Nanobody mutants against a Leptospiraceae Hsp90 ATPase activator homologue

The target was the Activator of Hsp90 ATPase homologue 1/2-like C-terminal domain-containing protein from Leptospiraceae.

Target sequence: METRSIVKEFQFDYPLMRVWNAVTVNEELIHWLADKVTGRPKEGANFAWTWRLGMEGDLTTNGIYKKIIPFKELILLWQDHPAGEIELKLEFHSLGEDSSKLVVTNSGYPVGDKYDVWIEAASEGWEEEGKHLREYLKKS

Starting nanobody (VHH) binder, numbered sequentially rather than by an antibody scheme: QLQLVESGGGLVQAGGSMRLSCAASGTINFFLVGWHRQAPGKQRELVAKIVNDDTDYDDSVKGRFTISRDNTKNTVYLQMNSLKVEDTAVYYCAALIDPGLRKSYWGQGTQVTVSS

The two are predicted to dock like this:
Amino acid sequence: METRSIVKEFQFDYPLMRVWNAVTVNEELIHWLADKVTGRPKEGANFAWTWRLGMEGDLTTNGIYKKIIPFKELILLWQDHPAGEIELKLEFHSLGEDSSKLVVTNSGYPVGDKYDVWIEAASEGWEEEGKHLREYLKKS
Amino acid sequence: QLQLVESGGGLVQAGGSMRLSCAASGTINFFLVGWHRQAPGKQRELVAKIVNDDTDYDDSVKGRFTISRDNTKNTVYLQMNSLKVEDTAVYYCAALIDPGLRKSYWGQGTQVTVSS
């Protein structure tokens, strides 16, 4: 089955290590990504992200850490994505002592007009999460 | 861009029934789809949801309201029976399409008014 991806690039005025920690340390992730995060990054380990949607309950999504190259690359594979085998690849690049770039590749979305809603949502959603990460880095 | 449009609201007497519809501009096979409501002077609250085909309801509407979806029509429904005056609110359809993202999409809402 043919699939497609989106790619987003984010440049930060922070060292690569700071951005790496913000994305891989669960105690940091709960400040910008999700309300609860379980599962520490190790190849083959499970992760779970939980959002509190108000008094009616929590929403939890699950996946695995498919690949980890410290300070360079992280690949997550969702186990509960309605669109199928959906991956998130995060690539980290140093641009200098106080500068870095994060490249986000979100892939596996089916080709077809009826599925455009998924790729459009992914594009908008990762743009927003990049803004949340930027805001978090400013505060921390 | 995903668009959600609610319809079916209006005026109804207590004890009556009404069906709300939420038409989507694409597939409705989303991670989470739900109905929310906001009564005058109150906070918006979740009424009913579908998460990976599992349904869940707020206690105040259990047994009276039913959420469903029809993938052939790209539409989510809220069947509301045994309506009470306290069900008066603006009802919103919302979706979370991607489980890896917190971005929600909302309709503009439809007014439901239950008269005694």
């Amino acid at each position: 089955m043919e699939t497609r991806s989106i790619v987003k690039e984010f440049q930060f005025d922070y060292p690569l290590m700071r951005v790496w920690n913000a994305v891989t340390v669960n105690e940091e992730l709960i400040h910008w990504l999700a309300d609860k995060v379980t599962g520490r990054p190790k190849e083959g380990a499970n992760f779970a992200w939980t959002w509190r949607l108000g008094m009616e309950g929590d929403l939890t999504t699950n996946g695995i850490y498919k690949k980890i190259i410290p300070f360079k690359e992280l690949i997550l594979l969702w186990q509960d994505h309605p669109a199928g085998e959906i991956e998130l690849k995060l690539e980290f690049h140093s641009l200098g002592e106080d500068s870095s770039k994060l490249v986000v590749t979100n892939s596996g979305y089916p080709v077809g007009d009826k599925y455009d809603v998924w790729i459009e949502a992914a594009s908008e959603g990762w743009e927003e999460e990049g803004k949340h990460l930027r805001e978090y880095l400013k505060k921390s | 861009q995903l668009q959600l449009v609610e319809s079916g609201g209006g005026l109804v007497q207590a004890g009556g029934s009404m069906r709300l519809s939420c038409a989507a501009s694409g597939t409705i096979n989303f991670f989470l789809v739900g109905w929310h409501r906001q009564a005058p002077g109150k906070q918006r609250e979740l009424v009913a949801k579908i998460v990976n085909d599992d349904t869940d309801y707020d206690d105040s509407v259990k047994g009276r309201f039913t959420i469903s979806r029809d993938n052939t029509k790209n539409t989510v429904y809220l069947q509301m029976n045994s309506l009470k005056v306290e069900d008066t609110a603006v009802y919103y359809c919302a979706a979370l399409i991607d489980p890896g993202l917190r971005k929600s999409y909302w309709g503009q809402g439809t007014q439901v008014t239950v008269s005694s």

All structures and effects on binding described here were computed predictions, and none was measured in a laboratory.

(1) The first mutant combined L32→W in the binder's CDR1 with P99→Y in CDR3, and ranked lower than the starting design. L32 had rested against target L59, while P99 had nestled among target T61, W78, H81 and P82. The mutant could not be placed reliably on the target. Either large ring may have crowded this patch, but their effects were not separated.

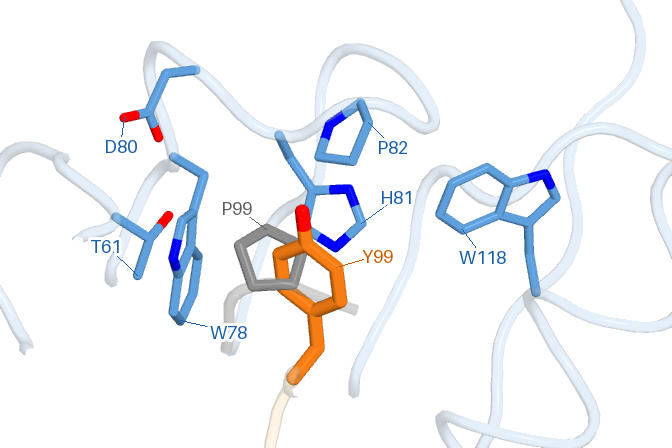
P99→Y is shown near target T61, W78, H81 and P82, with the old side chain gray, the new one orange and target residues blue. Each close-up shows one of several predicted models, with close polar atoms joined by dashes; only those that persist from model to model count as bonds in the text.

(2) G100→I and K103→Y, both in CDR3, gave a large predicted loss against the starting design. G100 had only grazed target W49, W51, W78 and W126, and K103 had been at the fringe of target E124. No dependable binding geometry emerged. Position 100 may have needed the small size or backbone freedom of glycine, although removing a positive charge near E124 could also have mattered.

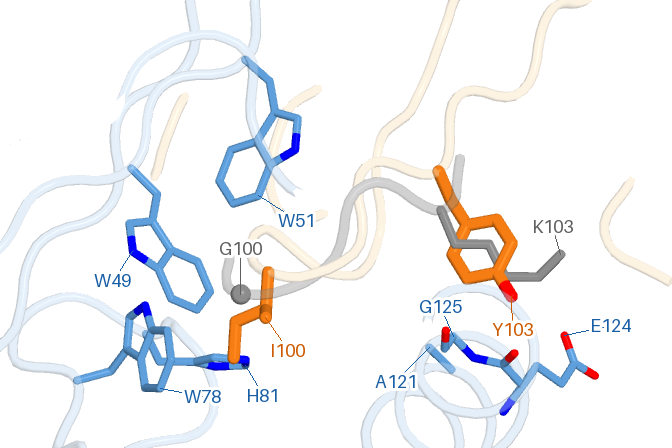
G100→I and K103→Y are shown with target W49, W51, W78 and E124.

(3) The CDR3 mutation D98→P was predicted to be very harmful, so the starting design remained the best design so far. D98 had lain against target H81 and hydrogen-bonded to both it and target Y109. The mutant's placement was uncertain, but a proline side chain cannot form those bonds, and its ring may also have distorted the loop.

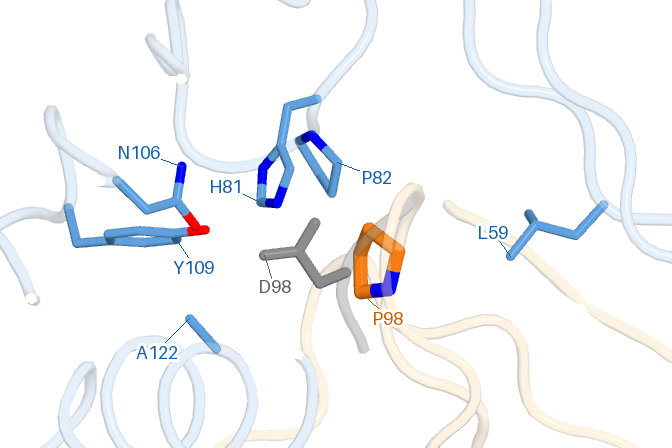
D98→P is shown with target H81, P82 and Y109.

(4) With L32→I in CDR1 and I97→L in CDR3, the modelled interface improved. I32 kept the contact with target L59 and added target E56, while L97 met target W118 and A121 as isoleucine had. Elsewhere, binder F31 gained target H81, and binder P99 gained target W51 and L59. Binder F30, L46 and V51 lost their respective contacts with target V117, E56 and L59. Changing the branching while preserving size and hydrophobicity may have let the loops settle better. Neither mutation could be credited alone, and both were carried forward.

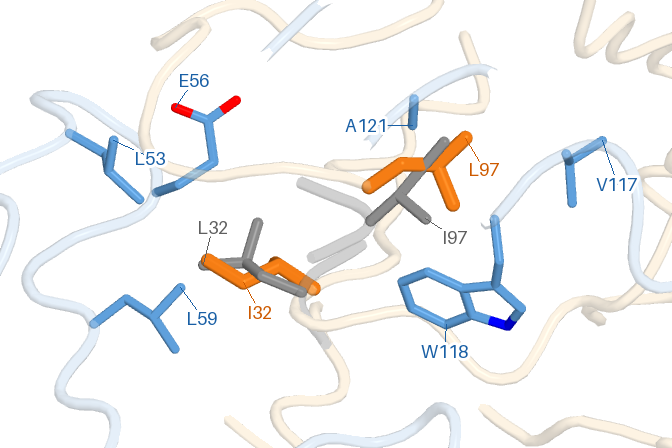
L32→I and I97→L are shown with target E56, L59, W118 and A121.

(5) F30→W in CDR1 came out far behind the new best design so far in the prediction. F30 had made only marginal contact with target P82 and W118, and the tryptophan mutant had no well-defined position on the target. Sparse contact evidently did not guarantee room for a larger ring.

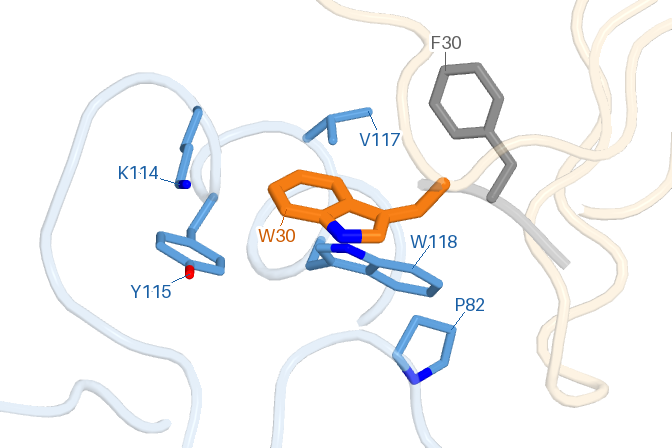
F30→W is shown with target P82, Y115, V117 and W118.

(6) Pairing I32→H in CDR1 with S104→Y in CDR3 produced a predicted loss. H32 retained the contacts with target E56 and L59 and added a hydrogen bond to the E56 backbone. Y104 lay against target L53 and E56, giving up serine's hydrogen bond to E56, while binder H36 gained one. Binder T27 traded packing against target W118 for a backbone hydrogen bond to it and contact with target K114. Binder F31 lost target T61 and H81, which may have outweighed the added polar contacts.

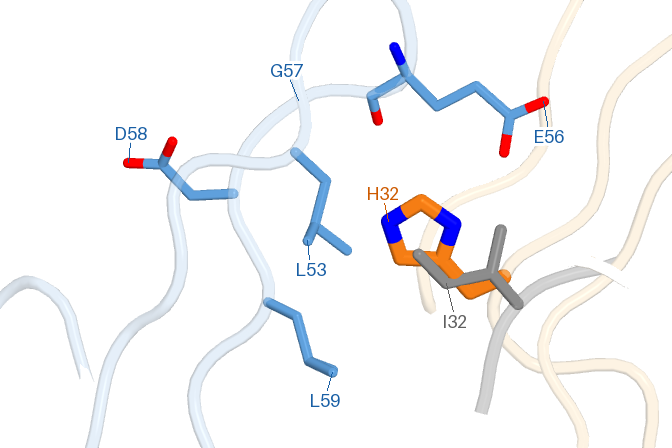
I32→H is shown with target L53, E56 and L59.

(7) The CDR3 mutant carrying R102→M and Y105→V ranked far lower than the best design so far. R102 had formed a salt bridge with target D35, whereas Y105 had merely brushed target A121 and E124. The prediction did not settle on a bound arrangement. Losing the charge pair was a plausible cause, though a contribution from V105 could not be excluded.

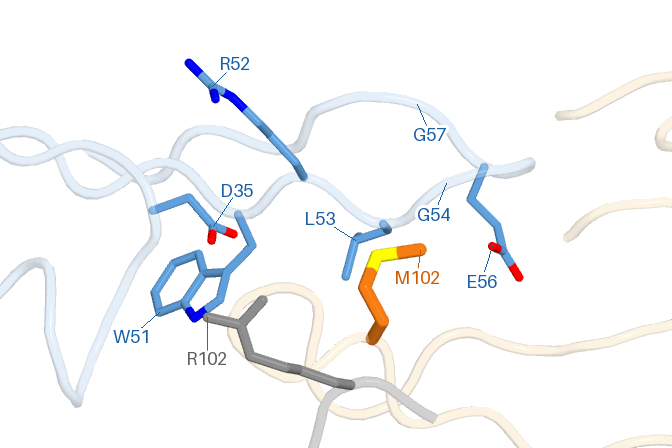
R102→M is shown near target D35, W51 and L53, with the mutant laid onto the earlier design's pose.

(8) When P99→F was introduced alone in CDR3, the modelled interface deteriorated sharply. Proline had contacted target W51 and L59, whereas phenylalanine lay among target T61, D80, H81, P82 and W118. The binder also lost the hydrogen bond from N29 to the target P82 backbone, the L101 contact with target E128, and the R102 salt bridge to target D35. Accommodating the ring appeared to cost interactions across both loops, consistent with the earlier mutant containing Y99.

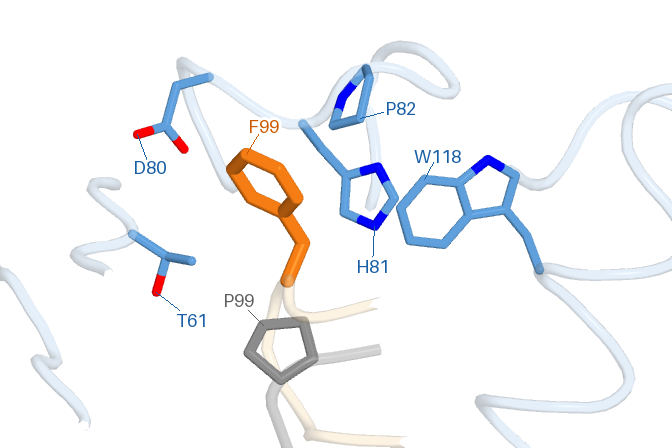
P99→F is shown near target T61, H81, P82 and W118, with the old binder laid onto the new pose.

(9) A large predicted loss followed L97→T and K103→Q in CDR3. L97 had made hydrophobic contact with target W118 and A121, and K103 by this stage formed a salt bridge with target E124. The mutant's own contacts were too uncertain to interpret. Threonine offers less nonpolar surface and glutamine carries no charge, so either could have loosened the modelled hold on this target helix.

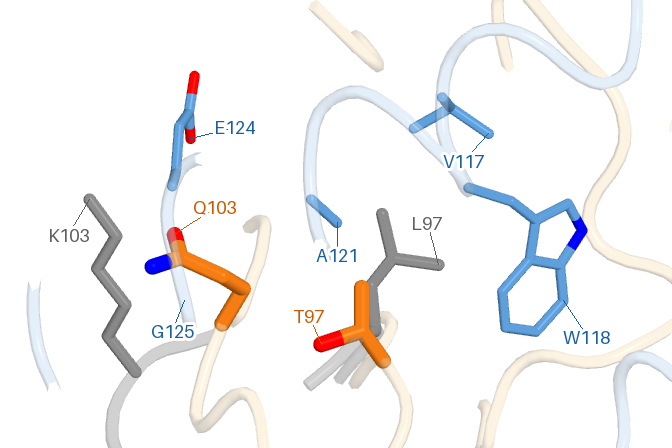
L97→T and K103→Q are shown with target W118, A121 and E124.

(10) S104→F in CDR3 gave a predicted gain and was carried forward. Serine's hydrogen bond to target E56 gave way to packing by the ring, and binder framework residue H36 gained a hydrogen bond to E56. The glutamate thus appeared to acquire cover while keeping a polar partner. The earlier mutant containing Y104 had shown the same H36 bond, so its loss may have stemmed from H32 or from the tyrosine hydroxyl.

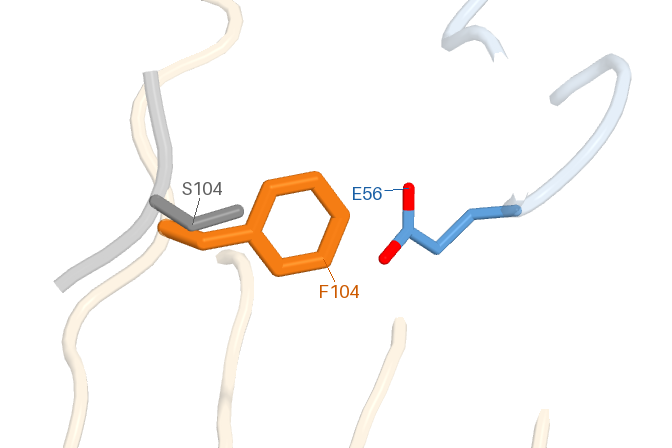
S104→F is shown with target E56.

(11) F31→I in CDR1 ranked far lower than the updated best design so far. Phenylalanine had spanned target L59, T61, H81, P82 and W118, of which isoleucine reached only L59 and P82. Binder R102 also shifted its packing from target L53 to W51. Hydrophobicity alone seemed insufficient at position 31, where a broad, flat ring could bridge separate parts of the target surface.

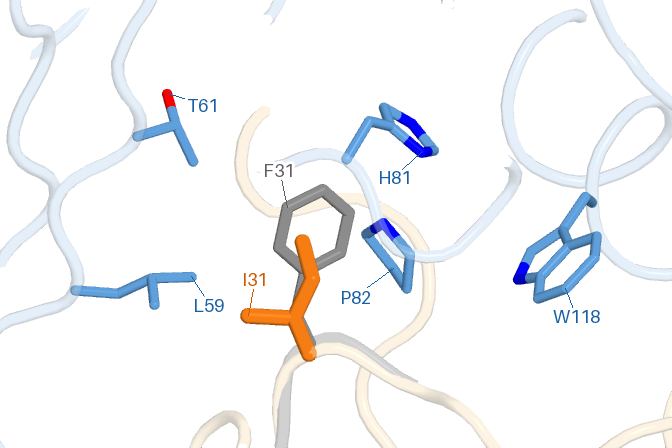
F31→I is shown with target L59, T61, H81, P82 and W118.

(12) V51→L in the binder's CDR2 was predicted to be harmless but offered no clear gain, and it was not retained. Valine had scarcely reached target L59, while the longer leucine packed against it. The closer contact may have added little because other binder residues already covered L59.

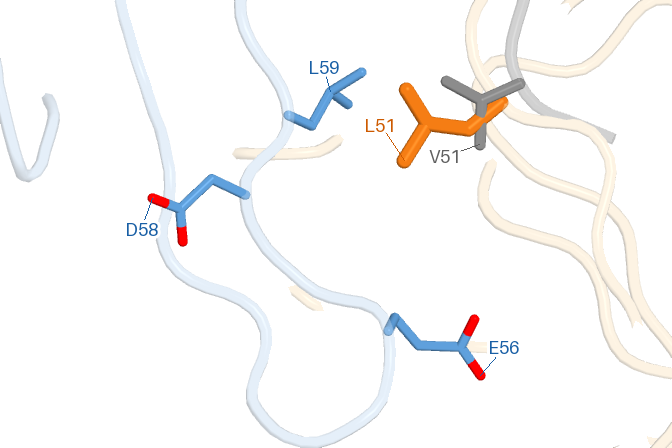
Binder V51→L is shown with target E56, D58 and L59.

(13) The CDR1 mutant F31→Y came out about level with the best design so far in the prediction. Tyrosine preserved the contacts with target L59, T61, H81 and P82 but lost W118. Meanwhile, binder N29 gained a backbone hydrogen bond to target W118, and binder F30 met target V117 and W118. This supported a preference for an aromatic ring at position 31, with no evident net benefit from the hydroxyl. F31 was kept.

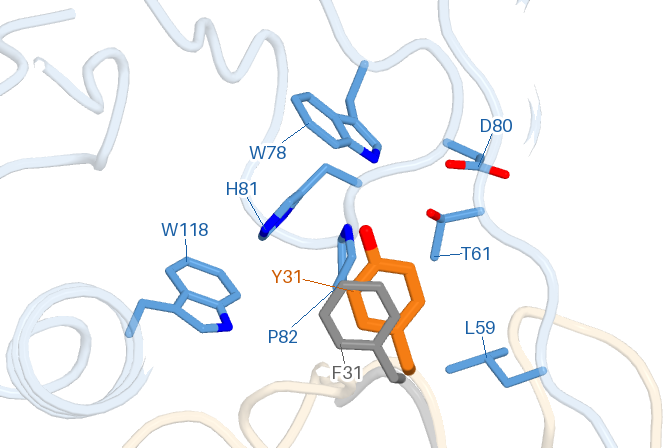
F31→Y is shown with target L59, T61, H81, P82 and W118.

(14) Combining F31→I in CDR1 with G100→R in CDR3 was predicted to be very harmful. I31 again held only target L59 and P82. G100 had skirted target W51 and E129, and arginine made only glancing contact with these and target Y109 and W126, forming no salt bridge. The binder shifted, and its T27, L101 and R102 lost target Y115, E128 and L53, respectively. Because F31→I alone had caused a large loss, arginine's own effect was unclear, but it provided no rescue.

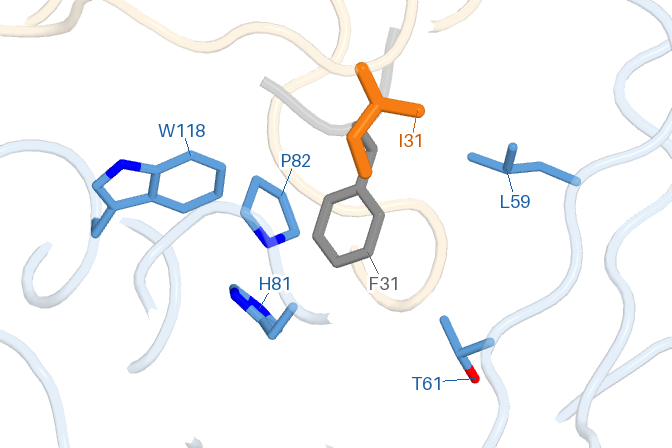
F31→I in the double mutant is shown with target L59, T61, H81, P82 and W118.

(15) R102→Y in CDR3 fell far behind in the prediction. Arginine had paired with target D35 and leaned against target L53, and the tyrosine mutant yielded no trustworthy placement. Together with the earlier mutant containing M102, this suggested that the site favored a long, positively charged side chain over a neutral one.

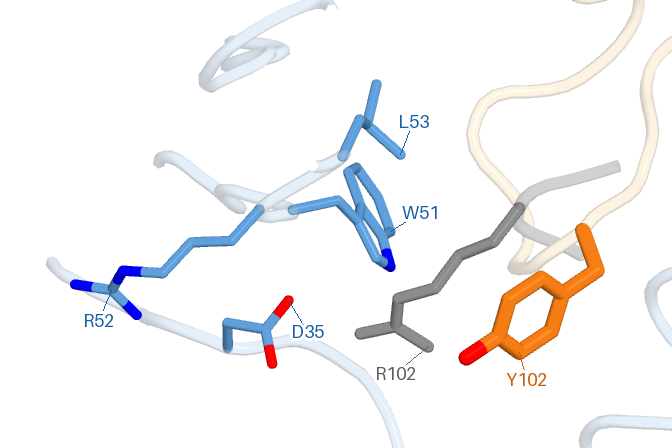
R102→Y is shown near target D35, W51 and L53, with the mutant laid onto the earlier design's pose.

(16) F30→V in CDR1 was predicted to be helpful and was retained. Where phenylalanine had only skimmed target P82 and W118, valine packed directly against W118. Given the large loss with tryptophan, a compact side chain probably fitted more easily beside the target helix.

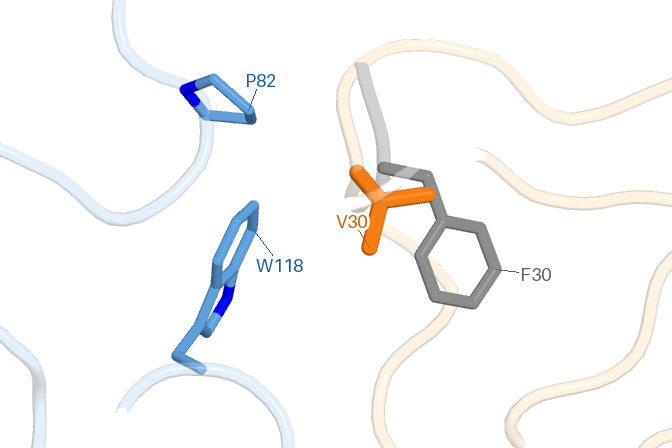
F30→V is shown with target P82 and W118.

The best design overall carried F30→V, L32→I, I97→L and S104→F. It ranked far higher than the starting design, and its interface was predicted with confidence.

Final sequence: QLQLVESGGGLVQAGGSMRLSCAASGTINVFIVGWHRQAPGKQRELVAKIVNDDTDYDDSVKGRFTISRDNTKNTVYLQMNSLKVEDTAVYYCAALLDPGLRKFYWGQGTQVTVSS

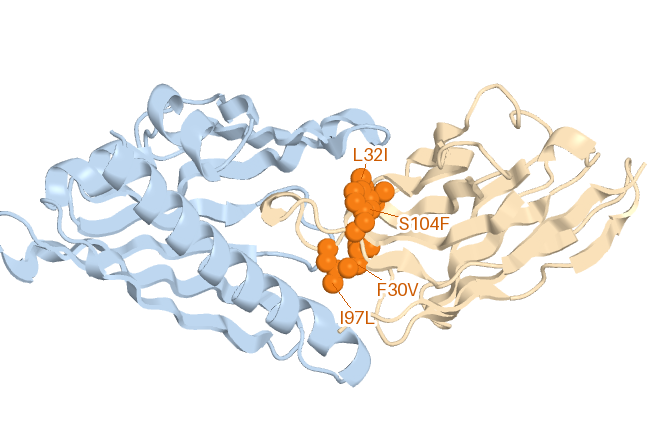
The final complex is shown with the target pale blue, the binder pale orange and the side chains that differ from the start as orange spheres.

For this target, the predictions favored hydrophobic packing from CDR1 and CDR3, supported by charge pairs. Binder position 31 called for an aromatic ring, phenylalanine or tyrosine, across target L59, T61, H81 and P82. A compact valine at 30 and leucine at 97 suited the helix around target W118, with binder L2 and T27 contacting the same stretch. Proline at 99 fitted against target W51 and L59, and binder L101 lay along target E124, G125 and E128. Positive charge appeared to suit position 102, opposite target D35, and less certainly position 103, opposite target E124. Target E56 was served by packing from binder F104 and hydrogen bonds from binder H36 and K49.

The predictions disfavored tryptophan at binder position 30, isoleucine at 31, proline at 98, aromatic rings at 99 and neutral replacements for R102. Replacing G100 or placing a ring at 32 also accompanied losses, though only in double mutants. Overall, they favored changes that preserved the aromatic contacts and salt bridges over those that added local contacts at their expense.